# Reading the interface between a minibinder and a thiosulfate sulfurtransferase

The starting design was a 91-residue helical minibinder that laid its first and third helices against a thiosulfate sulfurtransferase from Eubacteriales. Every structure and outcome here was computed, and none was measured.

Target sequence: MSRKSGESMELRLIGADQVDRFIRQGNCVLVDLRRPSDFGKKHLLGARNIPYSRLNDFIQTLPKNRPILLYCDRGSASLLAGKQLSQLGMEVISVIGGISAYRGKYLVK

Starting binder: SSAAEARRMLIKFILDSLSFAREQLEIFRRLRDPEGIRRAKRMLKYLEEALEEAKKMESEEELDRRLDEAEEAMDKFIRFVFRKKRERRRQ

Predicted structure:
């Protein structure tokens, strides 16, 4: 995963059933990597939509001192993006199964 | 345009997936794991074909559908990779 000498890089994978705990804690920046049309139909409360194709354009807008929770539709794009961000020294959490697996209380429109 | 955005998303996903699969192929070669080698090569061929398709598709709907398919295929490949990593940890 990481190869950067002398620096800890962290990508954490969580199940969709763990997402509500992170939202309630309120210390993560939530990022929805899906298309704007998908985001507009439904998304997790407080999530910022940064489509996967635009992630590189908006990395500088993400705080470096807070964990970034990434999700997508099924989890593969958020894992790939999470690998990228963790290599930049960010603390990253990726949701296994994405919003498709999410059954919690914070789904909004 | 909406089709241009869909194409950009699909192509970025495919290119990132190609990079990941190439890394895994190299790892499986060093480990002399023939199942891993075959699976990674199959994924690379799939992704190379998907990239060429993405360049020719014109409708947003086709591009979105193709992205969904690619994401599902990558999810299966990623699960395979992590299963192999778990098996190695026990050895």
């Amino acid at each position: 995963m990481s190869r950067k000498s002398g620096e800890s890089m962290e990508l954490r994978l969580i199940g969709a059933d763990q997402v509500d705990r992170f939202i309630r804690q309120g210390n993560c920046v939530l990022v929805d990597l899906r298309r704007p049309s998908d985001f507009g139909k439904k998304h997790l409360l407080g999530a910022r939509n940064i489509p996967y194709s635009r992630l590189n354009d908006f990395i500088q807008t993400l705080p470096k001192n807070r964990p970034i929770l990434l999700y997508c539709d099924r989890g593969s794009a958020s894992l790939l993006a999470g690998k990228q961000l963790s290599q930049l020294g960010m603390e990253v959490i990726s949701v296994i199964g994405g919003i498709s697996a999410y059954r919690g209380k914070y789904l909004v429109k | 345009s909406s089709a241009a955005e869909a194409r950009r998303m699909l192509i970025k996903f495919i290119l990132d997936s190609l990079s990941f699969a190439r890394e895994q192929l190299e790892i499986f070669r060093r480990l002399r794991d023939p199942e891993g080698i075959r699976r990674a090569k199959r994924m690379l061929k799939y992704l190379e074909e998907a990239l060429e398709e993405a360049k020719k598709m014109e409708s947003e709907e086709e591009l979105d559908r193709r992205l969904d398919e690619a994401e599902e295929a990558m999810d299966k490949f990623i699960r395979f990779v992590f299963r192999k990593k778990r098996e190695r940890r026990r050895q």

On helix 1, Met9, Lys12, Phe13 and Asp16 surrounded the target's Tyr52, while Phe20 and Glu23 met its Lys83. On helix 3, Asp64 paired with target Arg35, and Ile78 and Phe82 rested on target Leu79. Each step edited the baseline, the best design so far, and only improvements were carried forward.

## Helix 1 along target Tyr52 and Leu80

Step 1 was Ser17→Glu, at a serine that only grazed target Leu80. Taken alone, this variant was predicted to bind far less tightly than the baseline. No reliable bound arrangement emerged, perhaps because a longer, charged side chain was hard to accommodate beside a leucine.

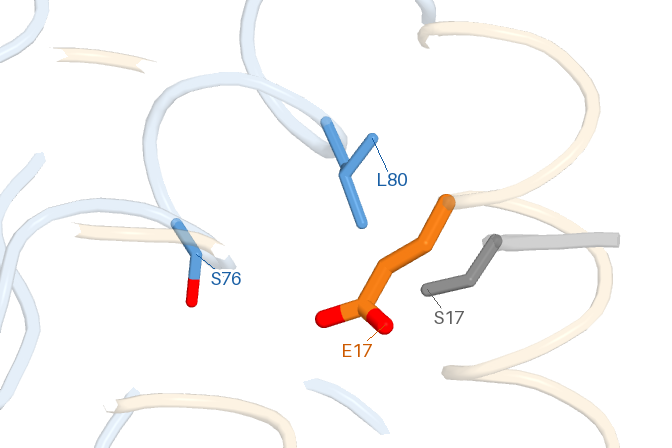
Ser17→Glu near target Ser76 and Leu80, with the old side chain gray, the new one orange and target residues blue. The close-ups each come from a single predicted structure, whose polar contacts are dashed; a bond that most other predictions lack is treated as absent in the text.

Step 2 made Met9→Gln + Asp16→Glu. Met9 had lain against target Arg35, Pro51, Tyr52 and Ser53, and Asp16 had hydrogen-bonded to Tyr52. The variant showed reduced predicted binding. Gln9 formed hydrogen bonds to the target backbone at Leu33 and Ser53, while Glu16 touched Tyr52 without bonding to it. The new polar contacts apparently did not repay the losses.

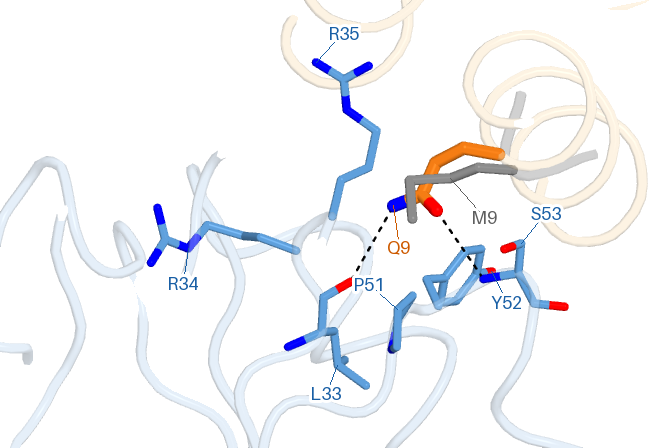
Met9→Gln among target Leu33, Arg35, Pro51, Tyr52 and Ser53.

Step 3 made Met9→Gly + Lys12→Tyr, replacing two residues that both leaned on target Tyr52 and Ser53. Carrying these edits, the binder improved in predicted binding and became the baseline. Tyr12 kept both contacts and Gly9 hardly made any, but the binder's Glu5 now hydrogen-bonded to target Ser53 and lay against Arg54. Removing the methionine may have let the helix settle differently, although this step could not separate the edits.

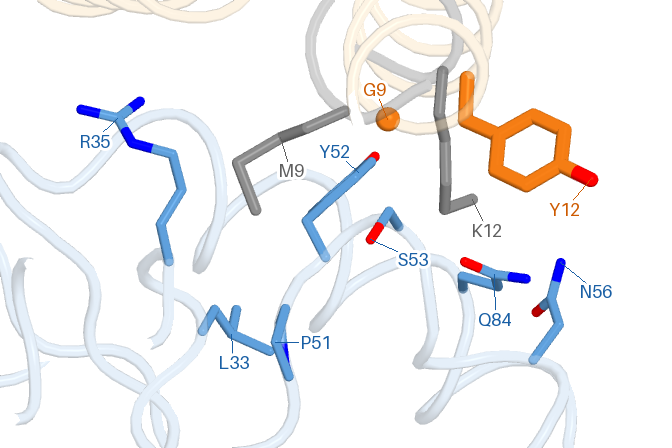
Met9→Gly + Lys12→Tyr near target Arg35, Tyr52, Ser53 and Asn56.

Step 4 made Gly9→Pro + Phe20→Trp. Gly9 had skimmed target Tyr52 and Ser53, and Phe20 had covered Leu80 and Lys83. The modelled interface was much worse than the baseline's. Trp20 additionally reached target Leu79, but Glu5 lost its contacts and Tyr12 left Tyr52. Proline lacks the backbone NH that a helix needs, so distortion was plausible, as was crowding by tryptophan.

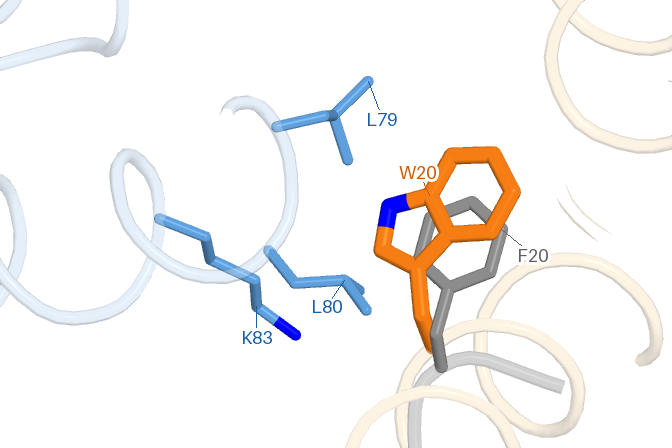
Phe20→Trp beside target Leu79, Leu80 and Lys83.

## The polar edge at target Ser53, Arg54, Arg35 and Arg74

Step 5 made Glu5→Phe + Asp68→Glu, altering the partner of target Ser53 and Arg54 along with a salt bridge to target Arg35. This variant was expected to bind much more weakly. It could not be placed on the target with confidence. Phenylalanine cannot supply glutamate's hydrogen bond, which may have contributed.

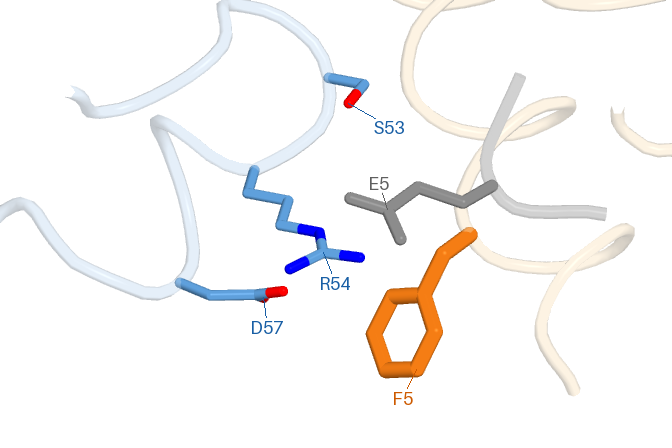
Glu5→Phe near target Ser53, Arg54 and Asp57.

Step 6 made Glu5→Trp + Met74→Gln, again replacing the partner of Ser53 and Arg54, plus a methionine that brushed target Ser76. Predicted binding fell sharply. With no dependable bound model, either the bulky ring at a polar edge or the loss of a hydrophobic side chain on helix 3 could have been responsible.

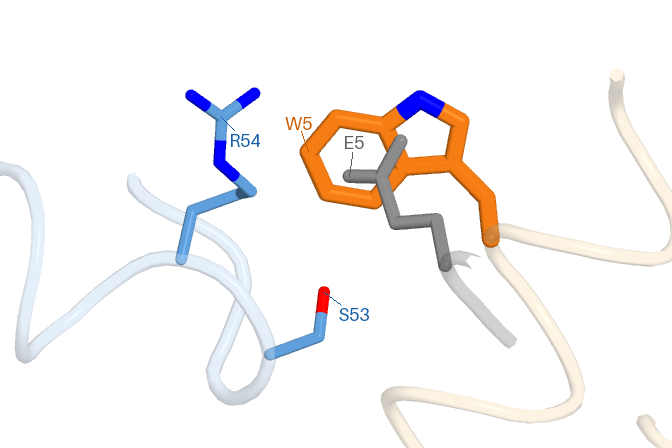
Glu5→Trp beside target Ser53 and Arg54.

Step 7 was Asp75→Tyr, at a residue in slight contact with target Arg74 and Ser76. With this edit, the binder was severely impaired in predicted binding. Tyr75 lay against Arg74, and the binder's Glu72 gained a salt bridge to that arginine, yet distant Glu5 lost Ser53 and Arg54. The ring may have shifted the whole binder, buying local contacts at a cost elsewhere.

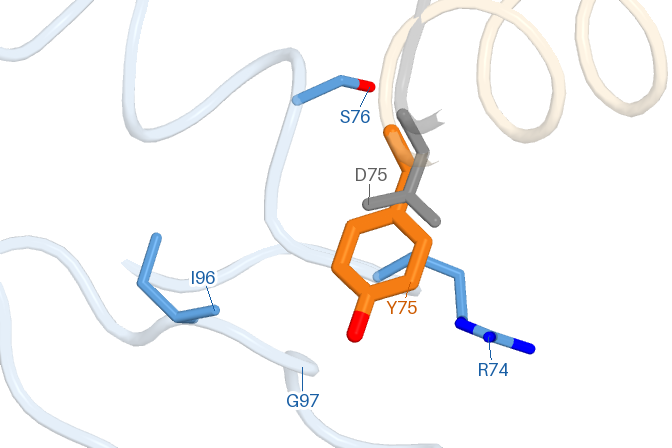
Asp75→Tyr near target Arg74, Ser76, Ile96 and Gly97.

Step 8 made Glu5→Asp + Phe82→Val. Glu5 had engaged target Ser53 and Arg54, and Phe82 had sat on target Leu13 and Leu79. The computed interface was worse than the baseline's. Neither replacement held a lasting contact, probably because both were too short, even though aspartate preserved the charge.

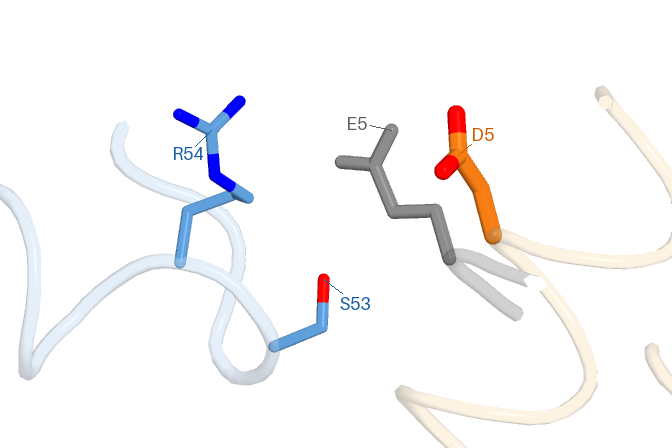
Glu5→Asp near target Ser53 and Arg54.

Step 9 made Glu5→Leu + Asp68→Glu, at the residues that had bonded to target Ser53 and Arg35, respectively. The variant was predicted to bind far less tightly. Leu5 still lay against Arg54 but offered no hydrogen bond, and Glu68 lost the salt bridge. Both polar links may have mattered, and keeping a charge had not preserved its geometry.

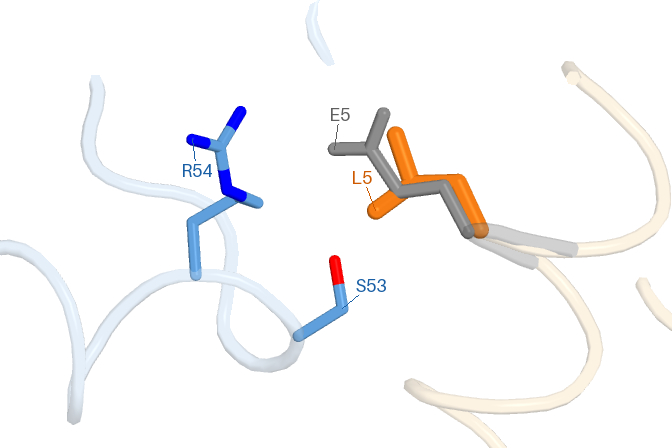
Glu5→Leu beside target Ser53 and Arg54.

## The hydrophobic patch around target Leu79 and its borders

Step 10 made Phe20→Glu + Ile78→Leu. Phe20 had covered target Leu80 and Lys83, and Ile78 had contacted Ser76 and Leu79. The variant showed greatly reduced predicted binding. Glu20 gained a salt bridge to Lys83 and Leu78 reached Leu80, but the binder's Phe13 lost Tyr52 and Glu5 lost Arg54. Placing a carboxylate against leucine may have cost more than the salt bridge returned.

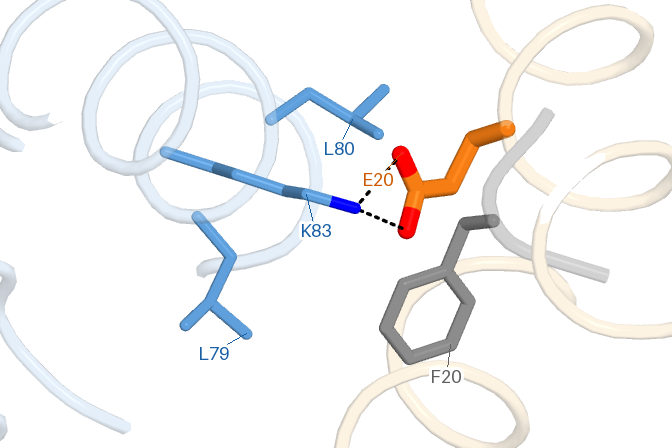
Phe20→Glu beside target Leu79, Leu80 and Lys83.

Step 11 made Leu67→Gln + Phe82→Arg. Leu67 had just reached target Arg35, and Phe82 had sat on Leu13 and Leu79. Carrying both, the binder improved in predicted binding and became the baseline. Gln67 made no stable target contact, and Arg82 only grazed Leu13 and Ile96. These sparse contacts did not explain the gain, though polar residues may have suited partly exposed positions.

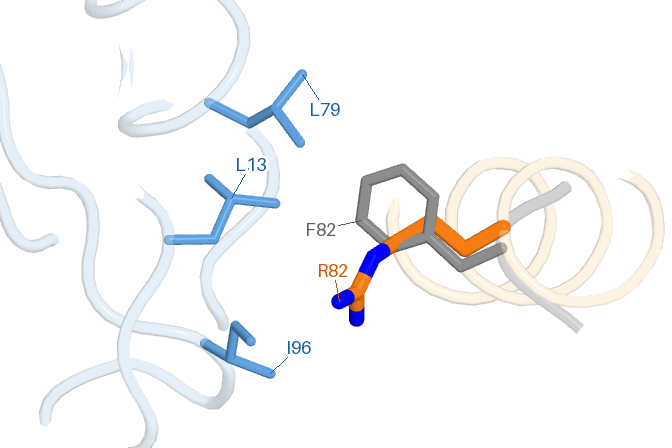
Phe82→Arg near target Leu13, Leu79 and Ile96.

Step 12 was Met74→Ile, where the methionine had brushed target Ser76. The predicted interface was poorer than the baseline's. Isoleucine made the same faint contact, leaving the loss unexplained, although its branched side chain might have fitted the binder's helix less well.

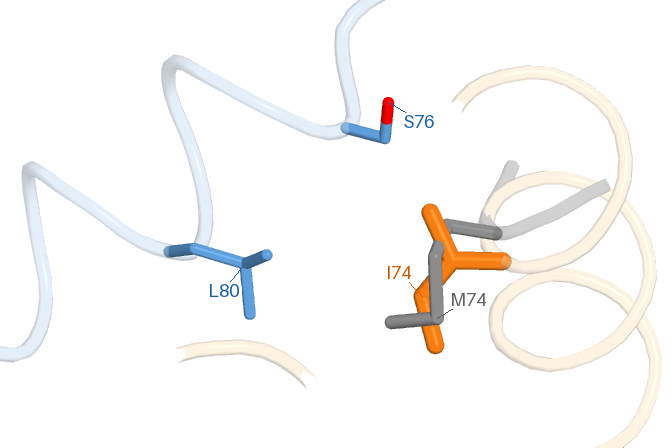
Met74→Ile near target Ser76 and Leu80.

## Around target Tyr52 and Ser76

Step 13 was Tyr12→Lys, restoring the original residue where tyrosine had leaned on target Tyr52 and Ser53. Taken alone, this edit was predicted to tighten binding, and it entered the baseline. Lys12 lay along target Tyr52 and Leu55 and hydrogen-bonded to Gln84, while the binder's Phe20 reached Leu79. Lysine's flexible hydrocarbon stem and polar tip seemed to suit this mixed surface. The result also suggested that Gly9 had driven the gain in step 3, although the background had since changed.

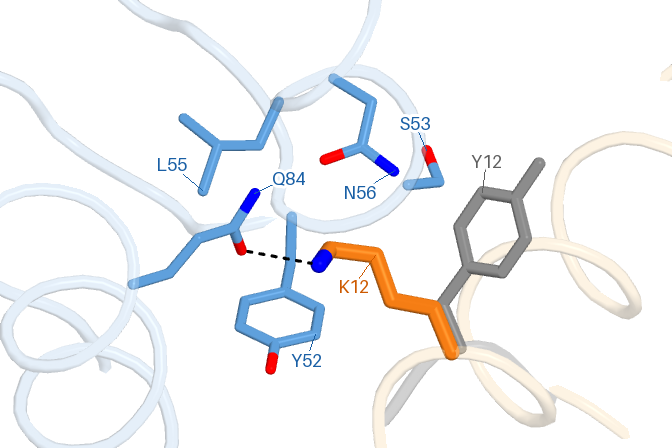
Tyr12→Lys among target Tyr52, Ser53, Leu55, Asn56 and Gln84.

Step 14 made Glu71→Tyr + Arg82→Phe. Glu71 had formed a hydrogen bond, involving backbone, with target Ser76, and Arg82 now rested on target Ile96. The variant showed weaker predicted binding. Tyr71 met Ala77, Phe82 returned to Leu13, and the binder's Asp75 bonded to Ser76, but Asp64 lost its salt bridge to Arg35. Helix 3 may have shifted, and neither edit could be blamed alone.

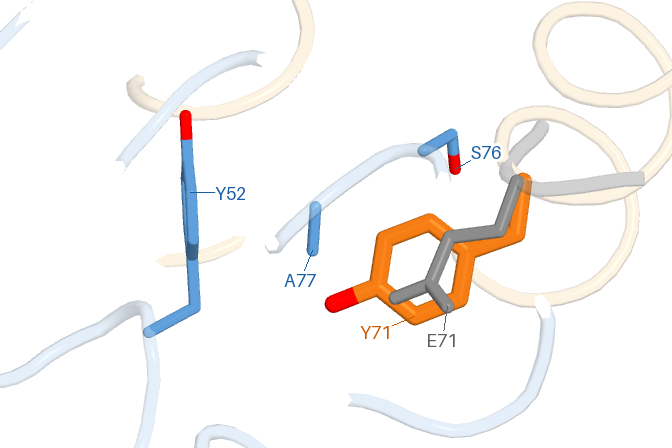
Glu71→Tyr near target Tyr52, Ser76 and Ala77.

## Helix 2 and the charged rim

Step 15 was Lys41→Glu, on helix 2, at a residue with no lasting target contact. With this charge reversal, the binder was essentially unchanged in predicted binding. Glu41 also stayed clear of the target, which probably explained the indifference.

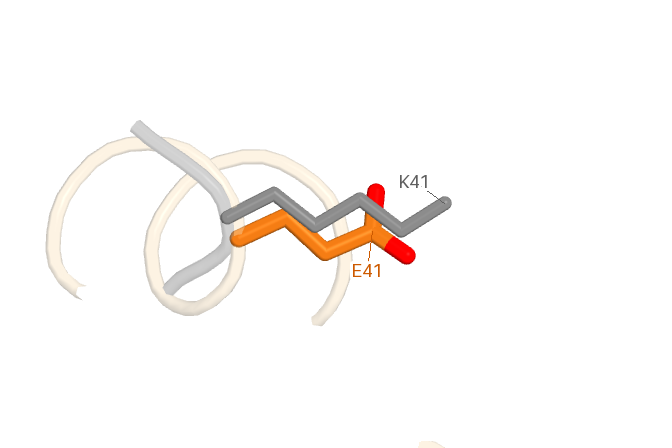
Lys41→Glu, with no target residue close enough to be drawn.

Step 16 was Asp64→Tyr, replacing a residue that lay against target Arg35 and formed a salt bridge with it. The modelled interface was about as good as the baseline's. Tyr64 kept the contact without the charge. A ring against arginine may have compensated, or the binder's Asp68 may have been partner enough.

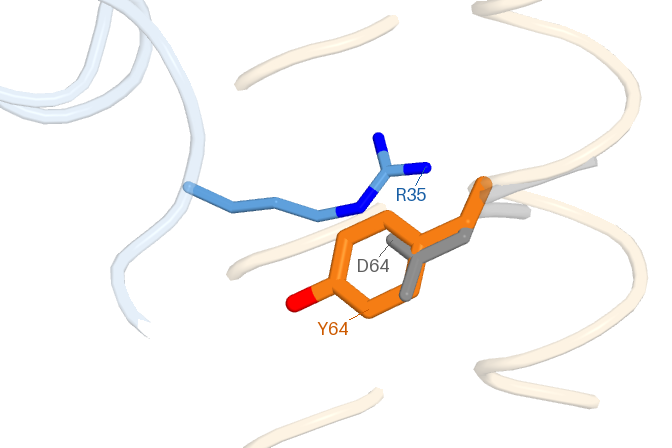
Asp64→Tyr beside target Arg35.

Step 17 was Glu72→Leu, at a glutamate with no persistent target contact. The variant was expected to bind about as tightly as the baseline. Leu72 came to rest on target Arg74, but this presumably exposed contact seemed to add little.

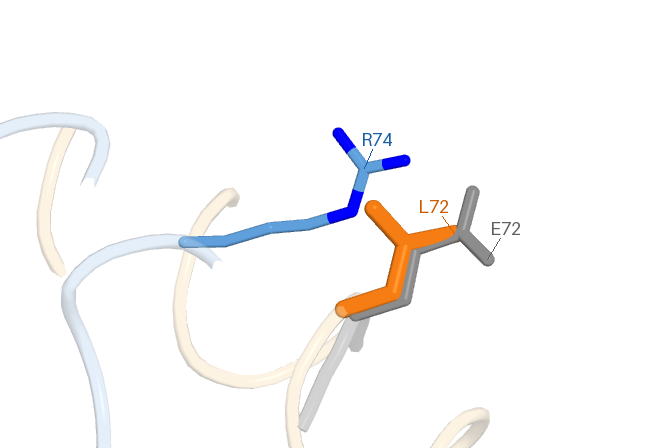
Glu72→Leu beside target Arg74.

Step 18 was Glu23→Asp, shortening a side chain that formed a salt bridge with target Lys83. Predicted binding stayed about level. Asp23 no longer held the lysine, suggesting that this peripheral bridge had contributed little.

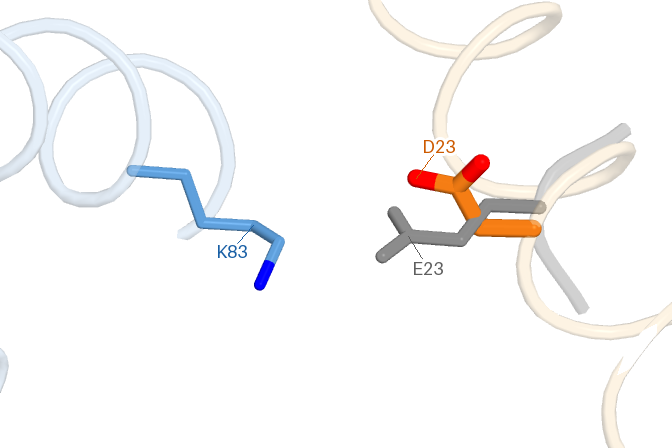
Glu23→Asp near target Lys83.

## What this target wants from a binder

The best design came from step 13 and differed from the start by Met9→Gly + Leu67→Gln + Phe82→Arg. It was predicted to bind far better than the start, with a confidently modelled interface.

Final binder: SSAAEARRGLIKFILDSLSFAREQLEIFRRLRDPEGIRRAKRMLKYLEEALEEAKKMESEEELDRRQDEAEEAMDKFIRFVRRKKRERRRQ

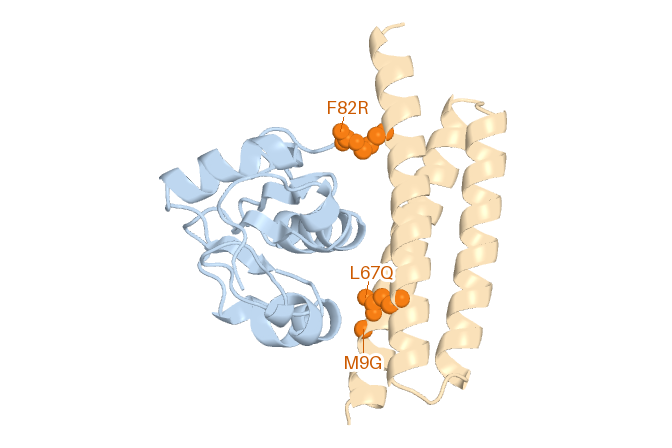
The whole final complex, with the target pale blue, the binder pale orange and side chains that differ from the start as orange spheres.

The predictions favored a hydrophobic center, with Phe13, Phe20 and Ile78 covering the target's Tyr52, Leu79 and Leu80, although none of the three was tested alone. Around it they favored polar groups of suitable reach: Glu5 for target Ser53 and Arg54, Lys12 for Gln84, Asp16 for Tyr52, Asp68 for Arg35 and Glu71 for Ser76. Support was most direct for Lys12, since the others were only changed in pairs. The preferred design also had glycine at binder position 9, methionine at 74, and the polar pair Gln67 and Arg82.

The predictions argued against glutamate at binder position 17, tyrosine at 75 and isoleucine at 74 and, less directly, against proline at 9, tryptophan or glutamate at 20, and shortened or hydrophobic residues at 5. Positions 23, 41, 64 and 72 each tolerated the one edit tried. New contacts often came with losses elsewhere, so the predictions favored keeping the whole interface seated over enriching any one spot.